Client: These are my two sequences.

The target, a DUF732 domain-containing protein from Mycolicibacter arupensis: MRPARCVFAAAVVATVFAAPSHADVDTDFAERLHGYGIYGARDYNAWLGKLVCKRLVNGVDHNAFDSVAFVGNNLHGSDTEQAWQFVGTALSTYCPDKTIVLEQAGGIR

The starting antibody Fv: VH: QVQLQESGPGLVEPSGTLSLTCAVSGGSDYVLYYYTWVRQTPGTGLEWIGEIGLERKTKYNPSLKSRVTISVDKSKNQFSLKLSSVIAADTAAYYCARGLLLDPDSAYWGQGTLVTVSS VL: DIQMTQSPSSLSASVGDRVSITCRASQNVGYRLNWYQQKPGKAPKLLINAASNLLSGVPSRVSGSGSGTDFTLTISSLQSEDFATYYCQQNHRDTRTFGQGTKVEIK

The predicted pose of the binder on its target:
Amino acid sequence: MRPARCVFAAAVVATVFAAPSHADVDTDFAERLHGYGIYGARDYNAWLGKLVCKRLVNGVDHNAFDSVAFVGNNLHGSDTEQAWQFVGTALSTYCPDKTIVLEQAGGIR
Amino acid sequence: QVQLQESGPGLVEPSGTLSLTCAVSGGSDYVLYYYTWVRQTPGTGLEWIGEIGLERKTKYNPSLKSRVTISVDKSKNQFSLKLSSVIAADTAAYYCARGLLLDPDSAYWGQGTLVTVSS
Amino acid sequence: DIQMTQSPSSLSASVGDRVSITCRASQNVGYRLNWYQQKPGKAPKLLINAASNLLSGVPSRVSGSGSGTDFTLTISSLQSEDFATYYCQQNHRDTRTFGQGTKVEIK
Repeated sequence: MRPARCVFAAAVVATVFAAPSHADVDTDFAERLHGYGIYGARDYNAWLGKLVCKRLVNGVDHNAFDSVAFVGNNLHGSDTEQAWQFVGTALSTYCPDKTIVLEQAGGIR
Repeated sequence: QVQLQESGPGLVEPSGTLSLTCAVSGGSDYVLYYYTWVRQTPGTGLEWIGEIGLERKTKYNPSLKSRVTISVDKSKNQFSLKLSSVIAADTAAYYCARGLLLDPDSAYWGQGTLVTVSS
Repeated sequence: DIQMTQSPSSLSASVGDRVSITCRASQNVGYRLNWYQQKPGKAPKLLINAASNLLSGVPSRVSGSGSGTDFTLTISSLQSEDFATYYCQQNHRDTRTFGQGTKVEIK
């Protein structure tokens, strides 16, 4: 693809870097999940990871335990360890400002 | 820095109870730690005994489950192993380890302690 | 119970050799397979988790592959620090099982 002609409105250069960014971020997420032995459809996992973030932002989930229960019900074939790993990876990938819930789950002190 | 150190009697009589403690220095309280006991003999190599941690859930080697208890004392920053009704085959080097669920690179092991089951 | 069978039990090799160690699980463990290295008098050191994920500080000549029941650890060009015993370990769900180990010795 030659983006120079169709994305010069900052859109050409920014779109080249931005157009793959959704796939790059979601691909990066999938690769990080592979480090925990979590495989499956990339787009489903990315959707689920973003939903973890949205549920915390919207107050549907109030803490990491709620998020882990949600993932456990929706990440087919996962065990409890993998549900925590999924949540932790989703937070650090898609909503780093929400990683505080992991520390709160640890009962800091 | 995090350090783990095993302690306990090095000699246990047959049919008695093997009891070890792993002291953890450094680090912070975190629900996402898991605490593991592993043993090793020249004849059988490494054998996982069990672990405790995630949501305080225990998991035990099925071959040892009827005889093993792993527990955590957070006030002392320690976790322990008890193995009842010991036999000569329980003679081994015993290792403790602590891992972080979200960071496999942050696993720390003790140096191991030999426990001999002999009369 | 999931049994892990490692092959070979020992091998002799020279610096620069390519070596491969295999591990077979008695049941499907997916990608929940770890590789450990152990040197005499030391605790085991995790090299690879999730079948193929290299831990930090592990040289790129070390690699893991496989899924399900069949797994391989490969060292593409053996170095002097690679002479050790290697163990696979499944960590599928509620149990952990080590293979019996593979001793890699200098020829």

Where does the antibody sit?

Consultant: On a largely helical surface, with the heavy chain around Trp84 and Gln85 and the light chain near Gly35, Tyr36 and Tyr39. Acidic Asp79 and Glu81 face basic antibody side chains. Every structure here is a model, and every binding effect is predicted from those models rather than measured.

H: and L: mark the antibody's heavy and light chains, each numbered sequentially; unprefixed residues are the target's. Each design is compared with the working design, the best so far, initially your starting Fv.

Client: What does H:Val31Leu + L:Asn49Ala do?

Consultant: H:Val31, in CDR-H1, rests on Trp84 and Ala105, while framework residue L:Asn49 hydrogen-bonds to the Gly35 backbone. Predicted affinity is about unchanged, so the working design stays. Leucine also reaches Gly106, but alanine loses the bond, and H:Glu55 loses one to Trp84. Small gains and losses may cancel.

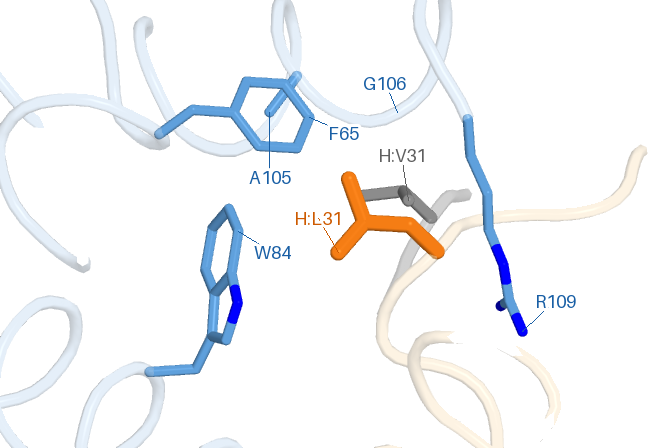
H:Val31Leu near Trp84, Ala105 and Gly106, with the old side chain gray, the new one orange and target residues blue. These views use one predicted model apiece and draw its polar contacts as dashes; only those that persist from model to model count as bonds in the text.

Client: And H:Tyr30Leu + L:Asn53Leu?

Consultant: H:Tyr30 lies against Glu103, and L:Asn53, in CDR-L2, against Gly35. This design is predicted to bind worse. Both leucines only graze the target, and L:Arg32 loses its salt bridge to Glu81. Looser packing and that lost charge pair are plausible causes.

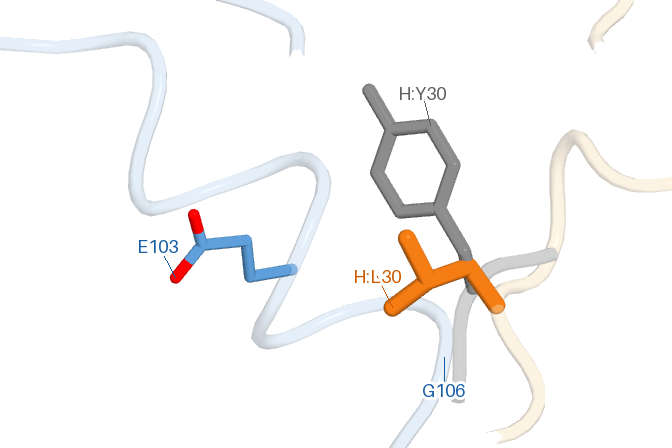
H:Tyr30Leu beside Glu103 and Gly106, with the old binder superimposed on the new pose.

Client: How about H:Val31Pro + H:Gly53Leu?

Consultant: The valine contacts Trp84 and Ala105; the glycine, in CDR-H2, has no stable partner. Predicted affinity increases, and this becomes the working design. The pose shifts: proline meets Leu102, Glu103 and Ile108, while leucine brushes Thr80 and Trp84. H:Arg56 gains Phe65 and H:Lys74 bonds to the Gly106 backbone, although the H:Lys59 salt bridge to Glu81 and the H:Glu55 bond to Trp84 go. Both replacements restrict backbone freedom, which may settle the loops against this nonpolar patch.

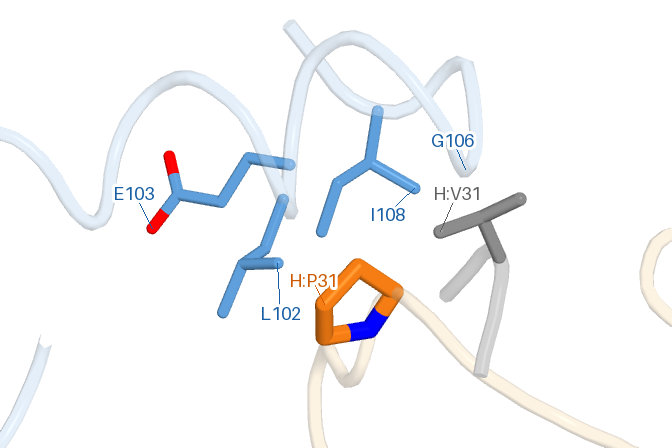
H:Val31Pro with Leu102, Glu103 and Ile108, the old binder overlaid on the new pose.

Client: What happens with H:Asp29Ser + H:Pro31Val?

Consultant: H:Asp29 skims Ile108, and the proline sits on Leu102, Glu103 and Ile108. The design ranks about level and is not adopted. In a shifted pose, both new residues merely brush Gly106, while L:Ala50 gains packing on Tyr36. The proline's contacts therefore seem dispensable here.

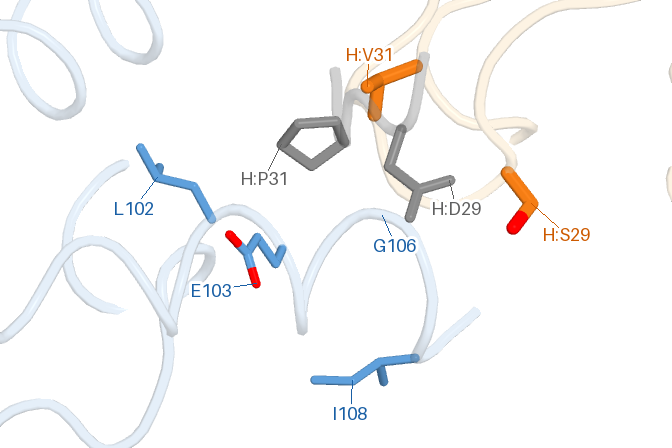
H:Asp29Ser + H:Pro31Val near Leu102, Glu103, Gly106 and Ile108.

Client: And H:Leu54Lys + L:Tyr31Phe?

Consultant: H:Leu54 leans on Trp84, and L:Tyr31, in CDR-L1, on Tyr39. Predicted affinity falls sharply. No reliable pose emerges, so any explanation is tentative: lysine brings charge to a hydrophobic contact, and phenylalanine removes a hydroxyl that may matter.

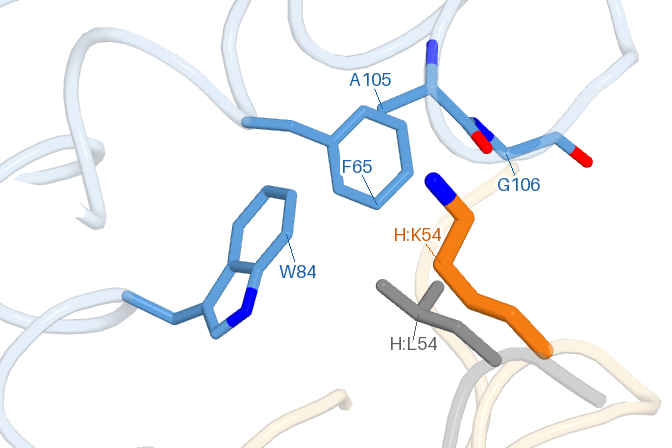
H:Leu54Lys near Phe65, Trp84 and Ala105, with the variant placed on the earlier pose.

Client: In CDR-H3, what about H:Leu101Pro + H:Asp103Gly?

Consultant: H:Leu101 contacts Glu81, Trp84 and Gln85, and its backbone hydrogen-bonds to Gln85. H:Asp103 touches Pro3. The pair is predicted to be very harmful, and the model finds no convincing placement. Proline lacks a backbone NH and glycine adds flexibility, so either could disturb the loop's fit against the helix.

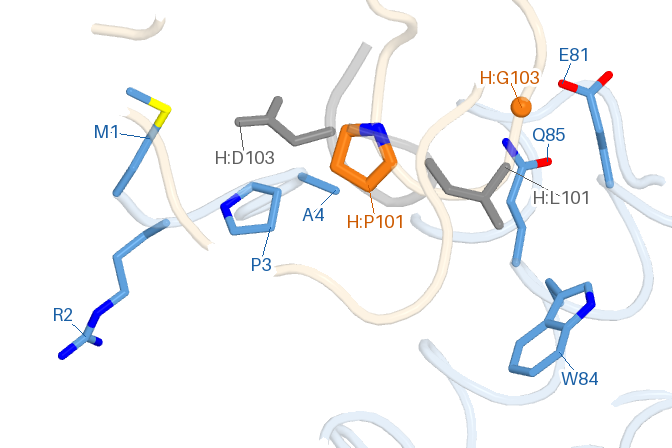
H:Leu101Pro + H:Asp103Gly with Pro3, Glu81, Trp84 and Gln85, the variant overlaid on the earlier pose.

Client: How does H:Leu53Val + L:Ala50Tyr fare?

Consultant: Both old residues make light contact, H:Leu53 with Thr80 and Trp84, L:Ala50 with His34 through Gly37. The design ranks much lower. Tyrosine packs along Gly35 to Gly37 and bonds to the Tyr36 backbone, but the pose moves, valine loses touch, and the bonds from L:Asn49 to Gly35 and L:Arg93 to Asp79 disappear. The bulky ring may gain its contacts by displacing others.

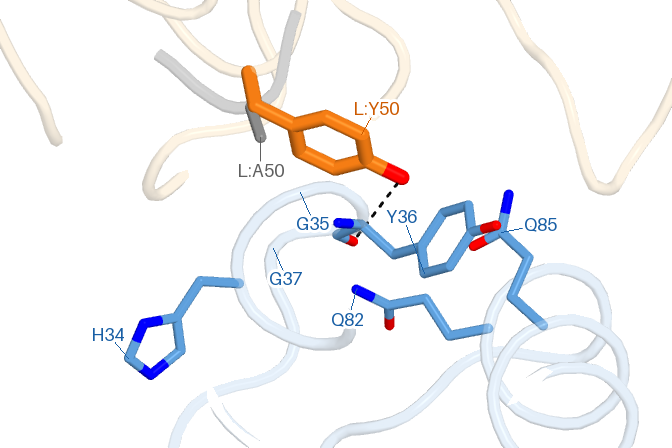
L:Ala50Tyr beside His34, Gly35, Tyr36 and Gly37.

Client: And H:Leu101Ile + L:Asp94Asn?

Consultant: The leucine spans Glu81, Trp84 and Gln85; L:Asp94, in CDR-L3, has no lasting contact. Predicted affinity rises, making this the working design. Isoleucine keeps the backbone bond to Gln85 but packs less, and asparagine stays clear of the target. As the pose adjusts, H:Leu53 gains Glu81, H:Leu54 gains Phe65 and L:Arg93 bonds to the Gly77 backbone, while H:Pro31 leaves Glu103. Either the reseating or the removal of a negative charge, given the acidic site, could be responsible.

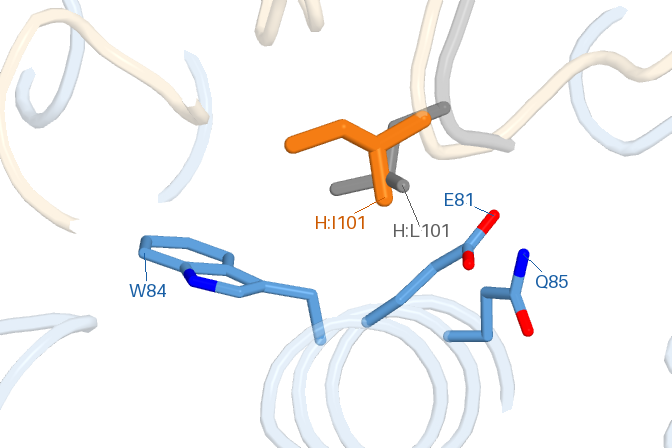
H:Leu101Ile with Glu81, Trp84 and Gln85.

Client: What about H:Leu32Tyr + L:Arg32Lys?

Consultant: H:Leu32 nestles among Trp84, Leu102 and Ala105. L:Arg32 bonds to the Tyr36 backbone, pairs with Glu81 and lies against Gln82. Predicted affinity decreases greatly, with no dependable pose. Tyrosine may be too large, and lysine, though still positive, cannot hydrogen-bond in as many directions as arginine.

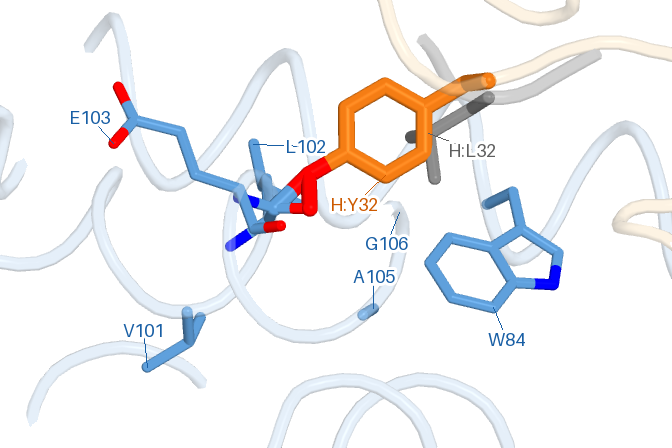
H:Leu32Tyr near Trp84, Leu102 and Ala105.

Client: And H:Tyr30Met + L:Asn53Lys?

Consultant: By now the tyrosine only skirts Leu102, Glu103, Gly106 and Gly107, and the asparagine grazes Gly35. This is predicted to bind much better and becomes the working design. Methionine brushes Ile108 and lysine packs against Gly35. Elsewhere H:Asp29 settles on Ile108, H:Pro31 regains Glu103 and H:Leu54 reaches Ala105. Removing the ring may let CDR-H1 sit closer, though these modest changes do not fully explain so large a gain.

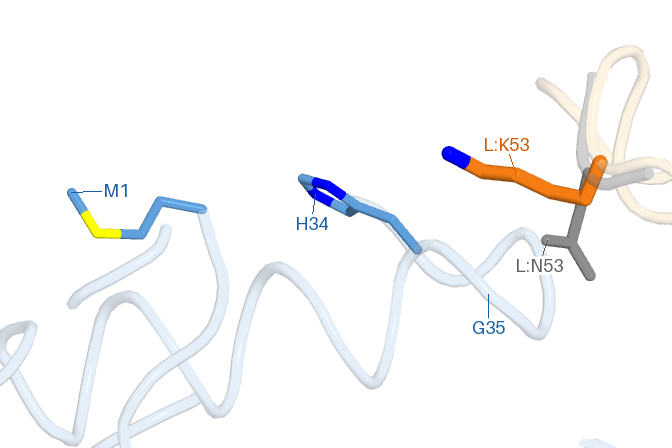
L:Asn53Lys beside His34 and Gly35.

Client: What does L:Asn91Pro + L:Arg96His do?

Consultant: Both face Asp79 and Glu81, the asparagine lightly and the arginine through salt bridges. Predicted affinity falls steeply. Proline makes no stable contact and histidine hardly reaches Glu81. L:Arg32 also loses its links to Glu81 and Gln85, although H:Lys59 picks up Glu81. A shorter, mostly neutral histidine probably cannot support this charge network, and proline may distort the loop.

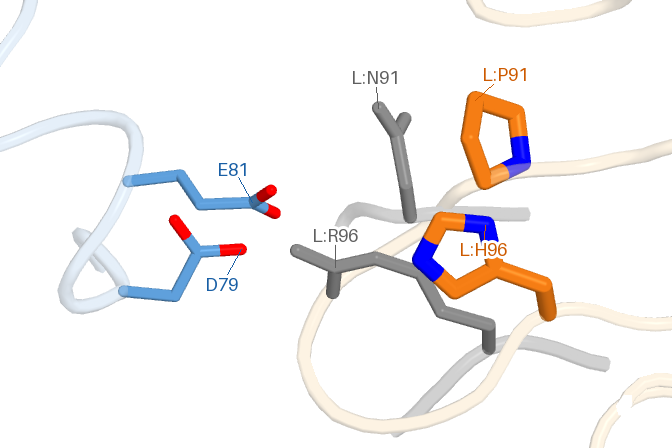
L:Asn91Pro + L:Arg96His facing Asp79 and Glu81.

Client: How about H:Leu32Ile + L:Tyr31Trp?

Consultant: The leucine contacts Trp84 and Leu102, the tyrosine Tyr39. The design ranks far lower. Isoleucine keeps only Trp84, while tryptophan still meets Tyr39. Some contacts appear elsewhere, but H:Leu53 loses Glu81, H:Leu54 loses Ala105 and L:His92 loses a backbone bond to Gln82. Shape seems to matter even within a chemical class, though either replacement could be at fault.

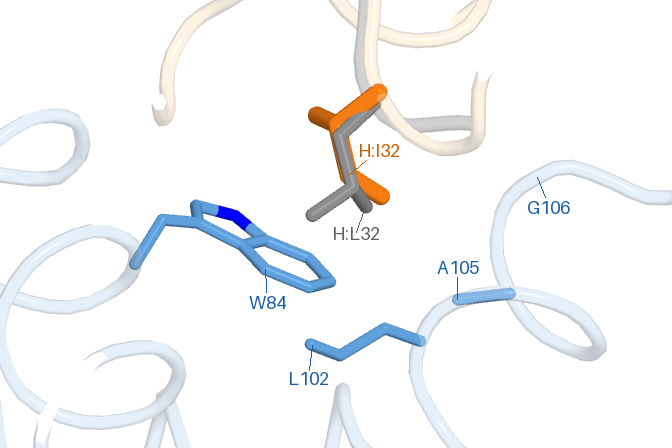
H:Leu32Ile with Trp84, Leu102 and Ala105.

Client: And L:Lys53Arg + L:Arg93Lys?

Consultant: L:Lys53 rests on Gly35; L:Arg93 rests on Gly77 and bonds to its backbone. The exchange is predicted to be harmless but no improvement, so the working design stands. Both packing contacts survive without the bond, suggesting that either long, basic side chain serves at these positions.

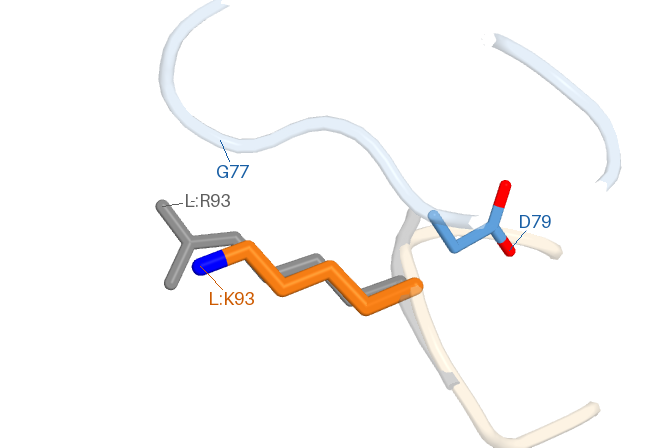
L:Arg93Lys near Gly77 and Asp79.

Client: What happens with H:Leu54Ile + H:Lys57Asn?

Consultant: The leucine touches Phe65, Trp84 and Ala105, and the lysine Thr80. Predicted affinity holds roughly steady, and neither replacement is kept. Isoleucine retains just Trp84, and asparagine still meets Thr80. H:Lys59 loses a salt bridge to Asp79 while L:Lys53 gains His34. Nonpolar contact with Trp84 may be what counts most at H:54.

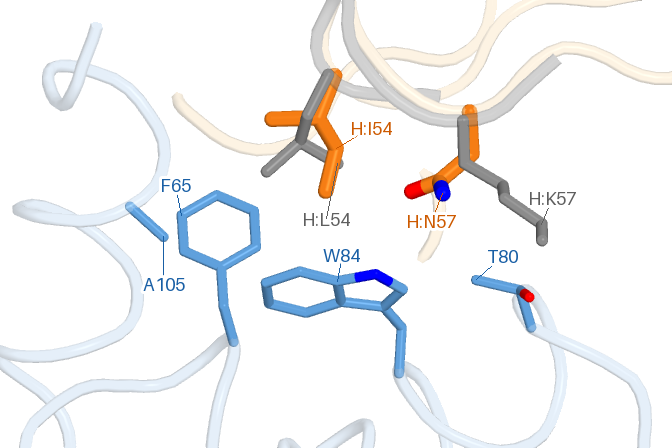
H:Leu54Ile + H:Lys57Asn with Phe65, Thr80, Trp84 and Ala105.

Client: And L:Arg32Phe + L:Asn91Val?

Consultant: L:Arg32 now engages Tyr36, Gly37, Glu81, Gln82 and Gln85, while L:Asn91 skims Asp79 and Glu81. The design is predicted to bind far worse. The antibody takes a different pose, with phenylalanine off the target and valine against Arg109. Nonpolar side chains cannot supply the salt bridge and hydrogen bonds that likely anchor the light chain.

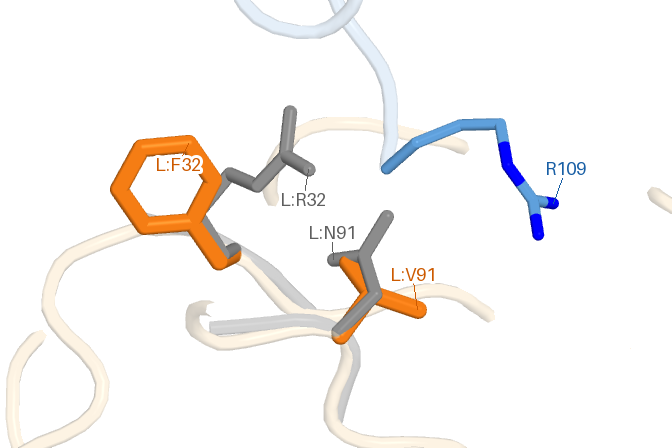
L:Arg32Phe + L:Asn91Val with Arg109, the old binder superimposed on the new pose.

Client: What about H:Pro31Asp + L:Ala50Ser?

Consultant: The proline lies on Glu103 and Ile108, and the alanine lightly touches His34 through Gly37. Predicted affinity decreases markedly, and the placement becomes uncertain. Repulsion between aspartate and Glu103 is plausible, since uncharged valine and leucine seem tolerated at H:31, but the serine may contribute too.

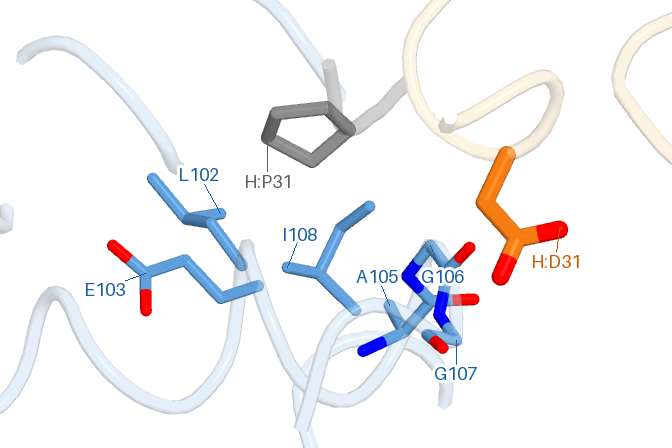
H:Pro31Asp near Glu103 and Ile108, with the variant set on the earlier pose.

Client: And H:Ile101Phe + H:Pro104Val?

Consultant: H:Ile101 touches Trp84 and bonds through its backbone to Gln85; H:Pro104 grazes Tyr36. These replacements are predicted to be severely harmful, leaving no trustworthy pose. The ring may crowd the helix, or losing proline may loosen CDR-H3.

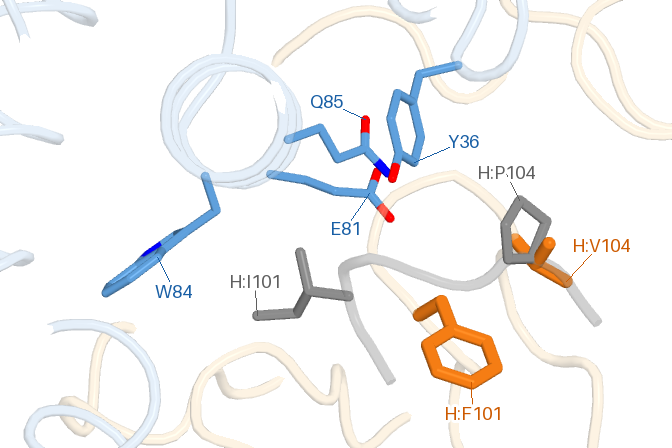
H:Ile101Phe + H:Pro104Val with Tyr36, Trp84 and Gln85, the variant overlaid on the earlier pose.

Client: How does H:Ile101Leu + L:Tyr31Asp fare?

Consultant: The isoleucine engages Trp84 and Gln85, and the tyrosine lies against Tyr39. It ranks much lower. Leucine recovers its earlier contacts and aspartate hydrogen-bonds to Tyr39, but the pose shifts, CDR-H1 loses Ile108 and H:Leu54 loses Phe65. Because earlier working designs accommodate leucine, losing the aromatic contact is the likelier cause, though it is not isolated.

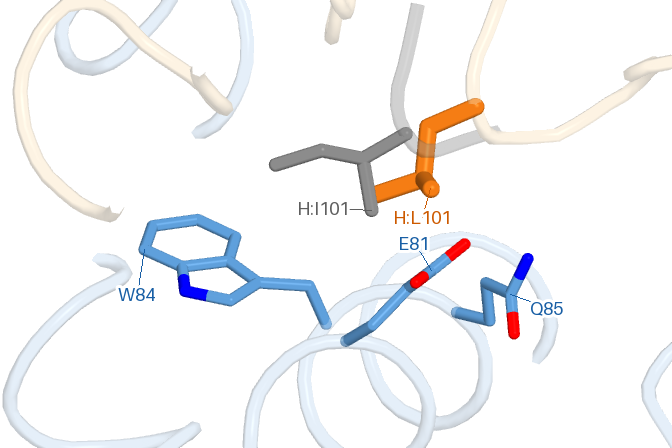
H:Ile101Leu beside Glu81, Trp84 and Gln85.

Client: Which design is best overall?

Consultant: The one carrying H:Tyr30Met + H:Val31Pro + H:Gly53Leu + H:Leu101Ile + L:Asn53Lys + L:Asp94Asn. It is predicted to bind far better than the start, with a confidently modelled interface.

Its sequence: VH: QVQLQESGPGLVEPSGTLSLTCAVSGGSDMPLYYYTWVRQTPGTGLEWIGEILLERKTKYNPSLKSRVTISVDKSKNQFSLKLSSVIAADTAAYYCARGLILDPDSAYWGQGTLVTVSS VL: DIQMTQSPSSLSASVGDRVSITCRASQNVGYRLNWYQQKPGKAPKLLINAASKLLSGVPSRVSGSGSGTDFTLTISSLQSEDFATYYCQQNHRNTRTFGQGTKVEIK

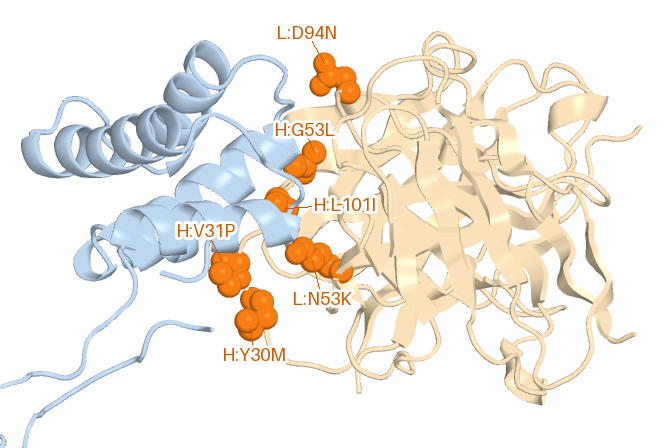
The whole final complex, with the target pale blue, the binder pale orange and side chains that differ from the start as orange spheres.

Client: So what does this target want from a binder?

Consultant: The predictions favor aliphatic side chains around Trp84: leucine at H:32, leucine or isoleucine at H:54, and isoleucine or leucine at H:101. They favor preserving the CDR-H3 backbone bonds, from H:101 to Gln85 and from H:Leu102 to Tyr36. On the polar side, they favor arginine at L:32 and L:96 for Asp79 and Glu81, with tyrosine at L:31 against Tyr39.

The edges allow more choice: lysine or arginine at L:53 and L:93, and proline or valine at H:31. The best design also has methionine at H:30, leucine at H:53 and neutral asparagine at L:94.

Replacements came in pairs, so individual credit and blame remain inferences. With that caution, the predictions argue against charge at H:31 or H:54, aromatic bulk at H:32, H:101 or L:50, proline at H:101 or L:91, and giving up either central arginine.